Biochemist: The target is a response regulator receiver domain-containing protein from Dinghuibacter.

Target sequence: MSSKCAVVLIDDNEVDLFLHEQLLLRAGSFGPVWSFTNPRRALDHLASLPYIDPTERYPIVLLLDIKMPDMDGFSFLDRLDALPASLRRRCHVVLLSATLQIGDTIRAEAHPSVEAFVTKPLTITKLAEIATLVA

Starting nanobody sequence: EVQLVESGGGLVQPGGSLRLSCAASGFGSSIYEVAWFRQAPGKEREFVAESSSDGSLQYGASVVGRFTMSRDDSKNTVYLQMNSLRAEDTAVYYCAALVSSPRGIIRFYWGQGTLVTVSS

Predicted structure:
């Protein structure tokens, strides 16, 4: 149980968020799953983990939608980079988009936590490969 | 793992042509999207051309009408045909690609660069 990674889903699209959360639960390969439509609340949750869960060290996969109103995925990444290094090193970001454009991916790759990209929708096979990123 | 390898650079006279290649290696991998950039000495990296996943093509203003992209998905290779070359086209040319794994995870790669020199 404790060898599994946690997952944070961040997507303002409530339908996508629900479907992806159900898929993660069905896959059964992950530890806790937290879902946020609001990226600021996701950042607050991440920042709280050292105080709420101080003994847990498992990696955190962030499944982050690139395109969101107000705070887009790039702005989220800037704020993630500002978190304490010990927390940042636990974070493994996989960016989600309905379509991927190379200009966006070049911009995202400037952030050290970004490891991969996936087109929507998520699938069991995509999730299996995502799990290997933290193994 | 996946590597992008550019080739086709060299020395050419003004008005000449070169064809650059960018090949993605890696078992079962496929190019999702690709772009060419170039960097002349002392200058910032400049966008040259892009082939989007939907097949659309975009070109930088300095090269439109002279450069043409094409793809050969069976060889996992992208080409940049450069015609009517000018001295200001002298640069190291880099491909940048989104490459998909067989399971659908996409990663971004830069190639190592290939030098194009246009001089008389």

Structural biologist: All structures and binding outcomes here are computed, not measured.

Biochemist: Numbering sequentially along each chain, what does R103Q in the binder's CDR3 do?

Structural biologist: That design is less likely to bind, by the model, so the parent stays. Binder Arg103 lies against target Glu129, whereas the glutamine version cannot be placed reliably. Losing a positive charge beside an acid may matter, but that is a tentative reading.

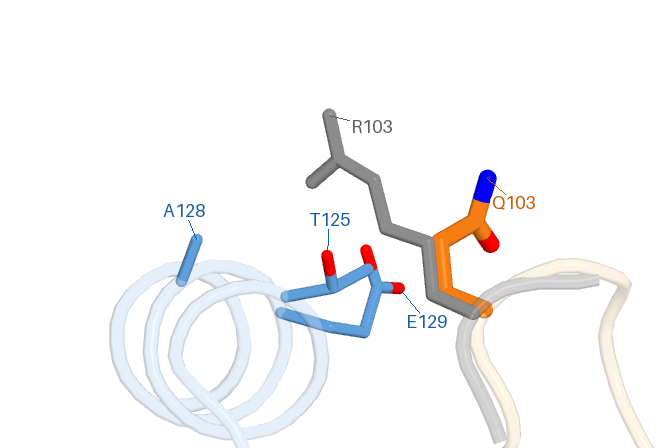
R103Q, with the old side chain gray, the new one orange, and target Thr125, Ala128 and Glu129 blue. In every panel, a dashed line is a polar contact in that particular model; a bond that most other predictions lack is treated as absent in the text.

Biochemist: What about L98M and G104I together, both in CDR3?

Structural biologist: The pair is predicted to be severely damaging and is dropped. In the parent, Leu98 rests on target Thr105, and Gly104 grazes target Phe117, Val118, Lys126 and Glu129. No dependable arrangement emerges afterward. Isoleucine could crowd the loop, but neither replacement can be blamed individually.

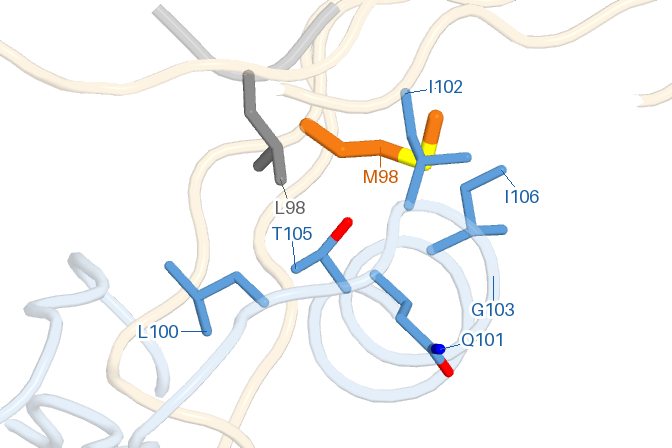
L98M overlaid on the parent's pose, near target Leu100, Ile102, Thr105 and Ile106.

Biochemist: And L98E alone?

Structural biologist: It is predicted to destabilize the complex greatly, so leucine remains. The model no longer settles on a binding geometry. Leucine offers target Thr105 a nonpolar surface, and a carboxylate there would probably shed water with little compensation.

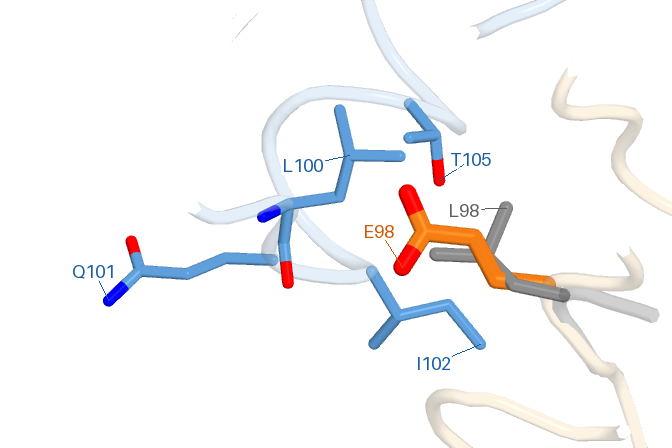
L98E superimposed on the parent's pose, with target Leu100, Gln101, Ile102 and Thr105.

Biochemist: How does A35R in CDR1 fare?

Structural biologist: By the model, this design is far less likely to bind, and it is discarded. The binder's small Ala35 sits against target Ile102, while the arginine version has no trustworthy placement. A long, charged side chain probably fits poorly beside that hydrophobic residue.

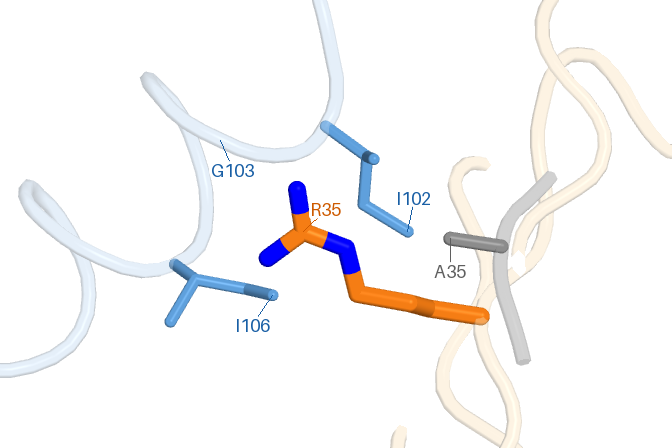
A35R beside target Ile102, Gly103 and Ile106.

Biochemist: Suppose two side chains shorten, with E33D in CDR1 and I105V in CDR3?

Structural biologist: Together they are predicted to be advantageous, and this design becomes the parent. Binder Glu33 touches target Gln101 and Ile102 and hydrogen-bonds to the latter's backbone; aspartate keeps only the packing against Ile102. Binder Ile105 meets target Val118, Lys126, Glu129 and Ile130, of which valine retains Glu129. Meanwhile, the binder's framework Phe37 gains contact with target Ile102. Shorter side chains may let the surfaces settle differently, but the contacts do not clearly explain the gain, and neither replacement earns separate credit.

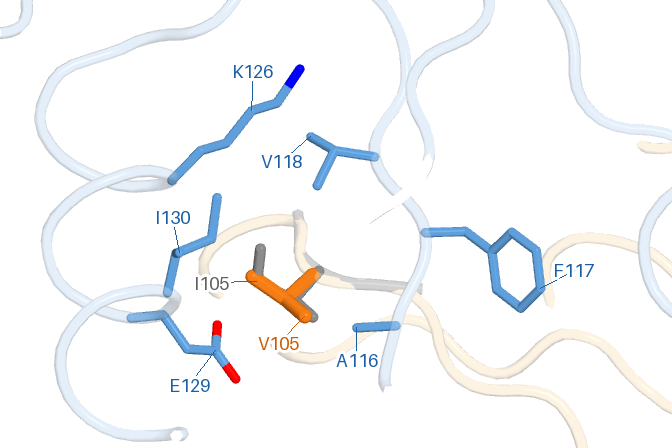
I105V among target Val118, Lys126, Glu129 and Ile130.

Biochemist: What happens with F108S in CDR3?

Structural biologist: A large destabilization of the complex is predicted, and the parent stands. Binder Phe108 covers Ile102, Ile106 and Glu109 along a target helix. With serine, the binder's position becomes uncertain. A small polar group presumably cannot replace the ring's hydrophobic cover.

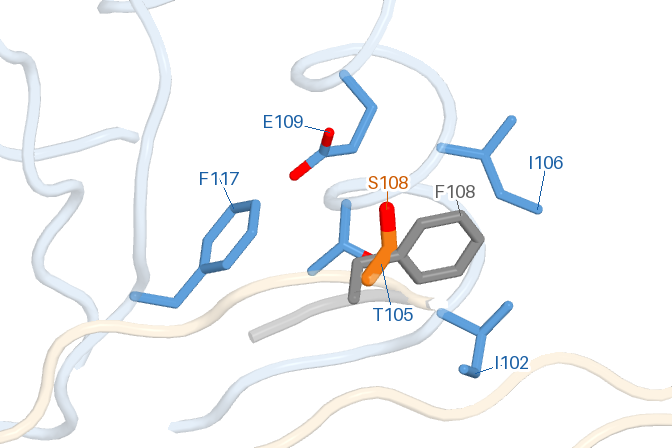
F108S laid onto the parent's pose, facing target Ile102, Ile106, Glu109 and Phe117.

Biochemist: Back at binder position 103, what does R103G do?

Structural biologist: It is predicted to be tolerated, with essentially no change, and is not carried forward. Arginine's packing against target Glu129 gives way to glancing contact with target Thr125, Lys126 and Glu129. The positive charge therefore seems dispensable in this parent, and charge loss alone cannot explain both the glycine and glutamine results.

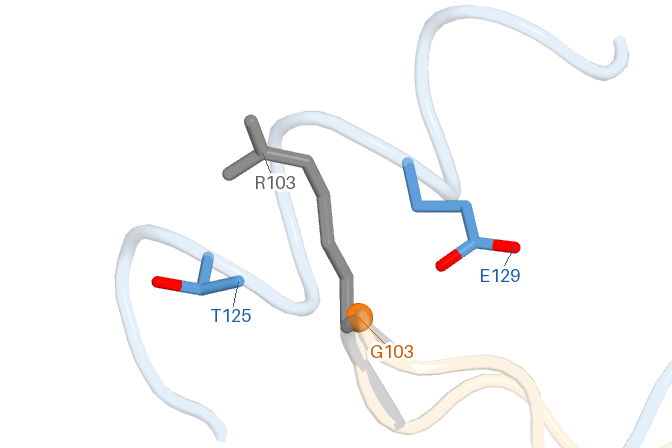
R103G near target Thr125 and Glu129.

Biochemist: And V105N, further along that loop?

Structural biologist: That replacement is predicted to be highly damaging, so valine stays. Binder Val105 leans on target Glu129, but the asparagine design yields no convincing complex. Since isoleucine and valine both support an interface, I infer that this position prefers a branched hydrocarbon to a polar amide.

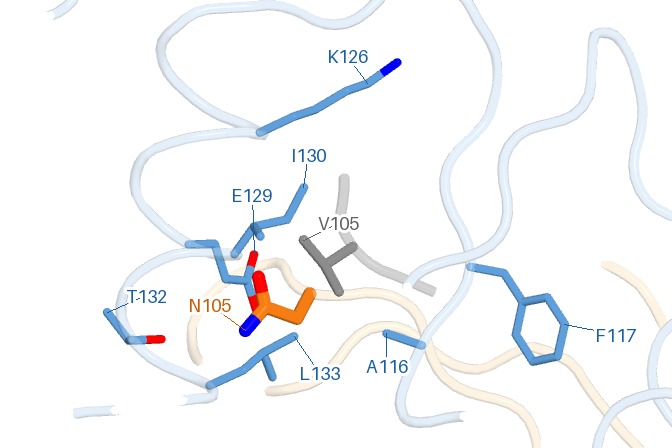
V105N overlaid on the parent's pose, with target Phe117, Lys126, Glu129, Ile130 and Leu133.

Biochemist: What about S52R in CDR2?

Structural biologist: It is predicted to stabilize the complex and joins the parent. Binder Ser52 has no persistent target contact, and arginine only brushes target Gln101. However, binder Asp33 gains a hydrogen bond to the backbone of target Ile102. The benefit may be indirect, perhaps through positioning of nearby binder side chains.

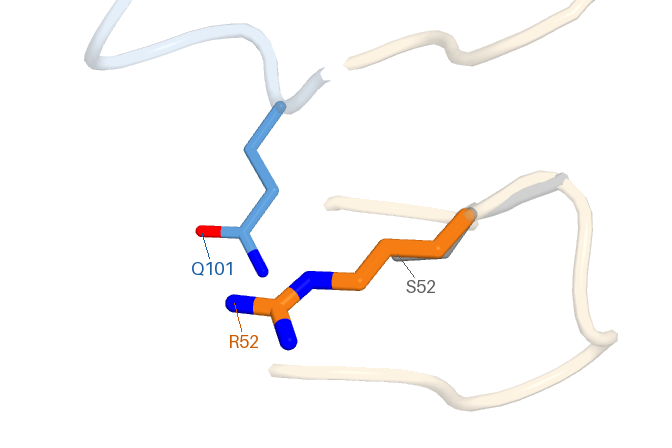
S52R beside target Gln101.

Biochemist: How does F108L in CDR3 compare with that parent?

Structural biologist: The design is more likely to bind, by the model, and takes over as parent. Binder Leu108 reaches target Ile102, Ile106 and Glu109, just as phenylalanine does, although binder Phe37 loses touch with target Ile102. Taken with the serine result, this suggests that the site needs hydrophobic bulk but no aromatic ring. Leucine may simply fit the helix more comfortably.

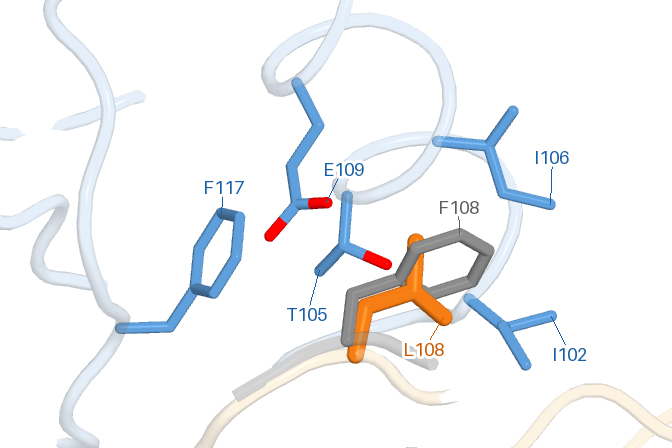
F108L against target Ile102, Thr105, Ile106, Glu109 and Phe117.

Biochemist: What follows from I106D in the binder's CDR3?

Structural biologist: The prediction is a strongly destabilized complex, so isoleucine is retained. Aspartate preserves the packing against target Leu100 and Phe117 and the backbone-to-backbone hydrogen bond with Phe117. Yet binder Tyr32 loses its hydrogen bond to the target's Leu100 backbone and its contact with target Thr119. Burying a charge against nonpolar groups is probably costly even when the immediate neighbours stay the same.

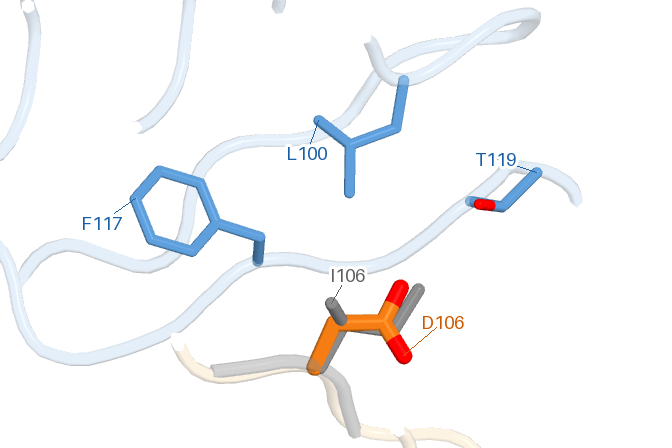
Binder I106D with target Leu100, Phe117 and Thr119.

Biochemist: And V34I in CDR1?

Structural biologist: By the model, it is about as likely to bind as the parent, which is kept. Binder Val34 only skims target Ile102, and isoleucine makes no lasting contact. Binder Asp33 loses its hydrogen bond to the target's Ile102 backbone, and binder Leu98 loses contact with target Leu100, so neither interaction appears essential.

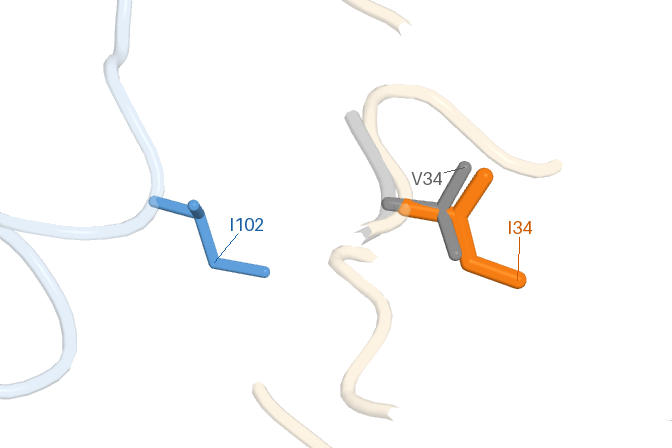
V34I near target Ile102.

Biochemist: What do R107Y and L108F do together in CDR3?

Structural biologist: They are predicted to be very damaging, and both are set aside. Binder Arg107 has only marginal contacts, whereas tyrosine lies against target Ala116 and Leu133 and hydrogen-bonds to target Glu129. Phenylalanine keeps leucine's partners and adds target Thr105 and Phe117, while binder Val105 reaches target Lys126. But binder Tyr32 and Asp33 lose their hydrogen bonds to the target backbone. Extra CDR3 contact may come at CDR1's expense. The pair also undoes the favorable F108L replacement, so tyrosine cannot take all the blame.

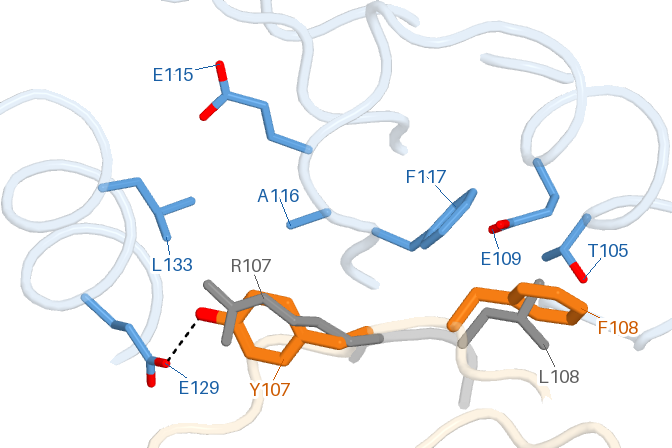
R107Y and L108F with target Thr105, Glu109, Ala116, Phe117, Glu129 and Leu133.

Biochemist: What about I106L in the same binder loop?

Structural biologist: Leucine is predicted to be tolerated, with no clear gain, so the parent is unchanged. It keeps the backbone hydrogen bond and packing with target Phe117, while trading target Leu100 for Val118. Binder Trp110 gains a hydrogen bond to target Glu109, and binder Arg103 loses contact with target Thr125. Unlike aspartate, leucine preserves the nonpolar character this site seems to need.

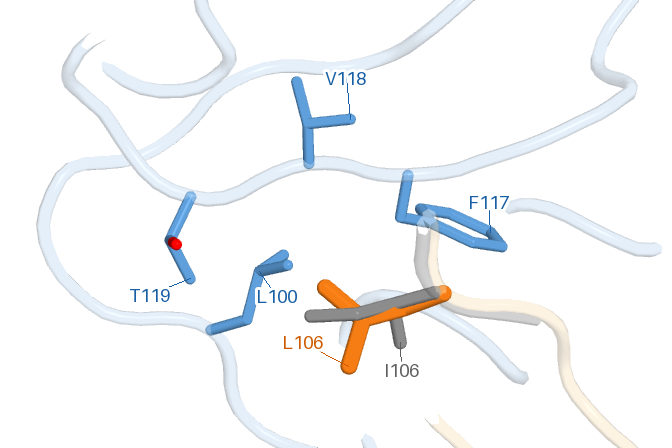
Binder I106L beside target Leu100, Phe117, Val118 and Thr119.

Biochemist: And G104L, also in CDR3?

Structural biologist: That design is much less likely to bind, by the model, and glycine stays. Glycine's light contacts give way to leucine resting on target Lys126. Binder Leu108 gains target Thr105, and binder Trp110 touches and hydrogen-bonds to target Glu109. However, binder Tyr32 loses both its packing and its hydrogen bond with target Leu100. A bulky side chain may reshape the loop and shift the binder away from that anchor.

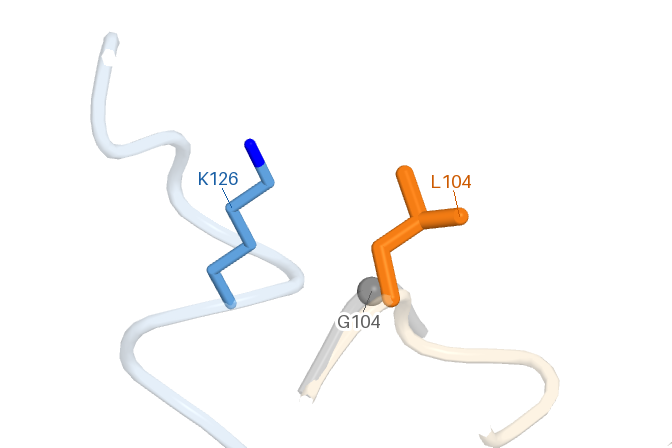
G104L next to target Lys126.

Biochemist: Which design comes out best overall?

Structural biologist: The one carrying E33D, S52R, I105V and F108L. By the model, it is far more likely to bind than the starting nanobody, and its interface is predicted with confidence.

Final sequence: EVQLVESGGGLVQPGGSLRLSCAASGFGSSIYDVAWFRQAPGKEREFVAESRSDGSLQYGASVVGRFTMSRDDSKNTVYLQMNSLRAEDTAVYYCAALVSSPRGVIRLYWGQGTLVTVSS

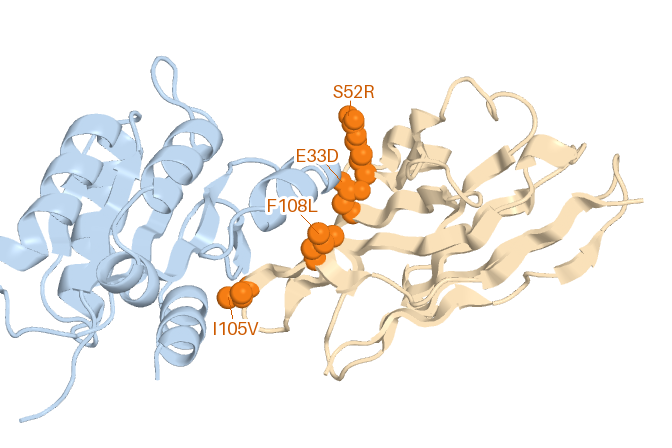
The whole final complex, with the target pale blue, the binder pale orange and the side chains that differ from the start as orange spheres.

Biochemist: So what does this target want from a binder?

Structural biologist: The predictions favor nonpolar cover for the target helix bearing Ile102, Thr105 and Ile106. The binder supplies it through a small Ala35, leucines at 98 and 108, and framework Phe37 and Trp110. Beside the target's Phe117 strand, they favor isoleucine or leucine at binder position 106, with its backbone hydrogen bond, a branched hydrocarbon such as valine at 105, and glycine at 104.

Among polar binder residues, they favor Arg52, and Asp33 in company with Val105. Binder Glu50 meets target Ile102, and binder Ser101 hydrogen-bonds to target Glu129. The bond from binder Tyr32 to the target's Leu100 backbone looks worth preserving, since its loss repeatedly accompanies large predicted setbacks. The predictions argue against putting charged or small polar side chains at the hydrophobic positions, and against CDR3 bulk that adds contacts while loosening CDR1.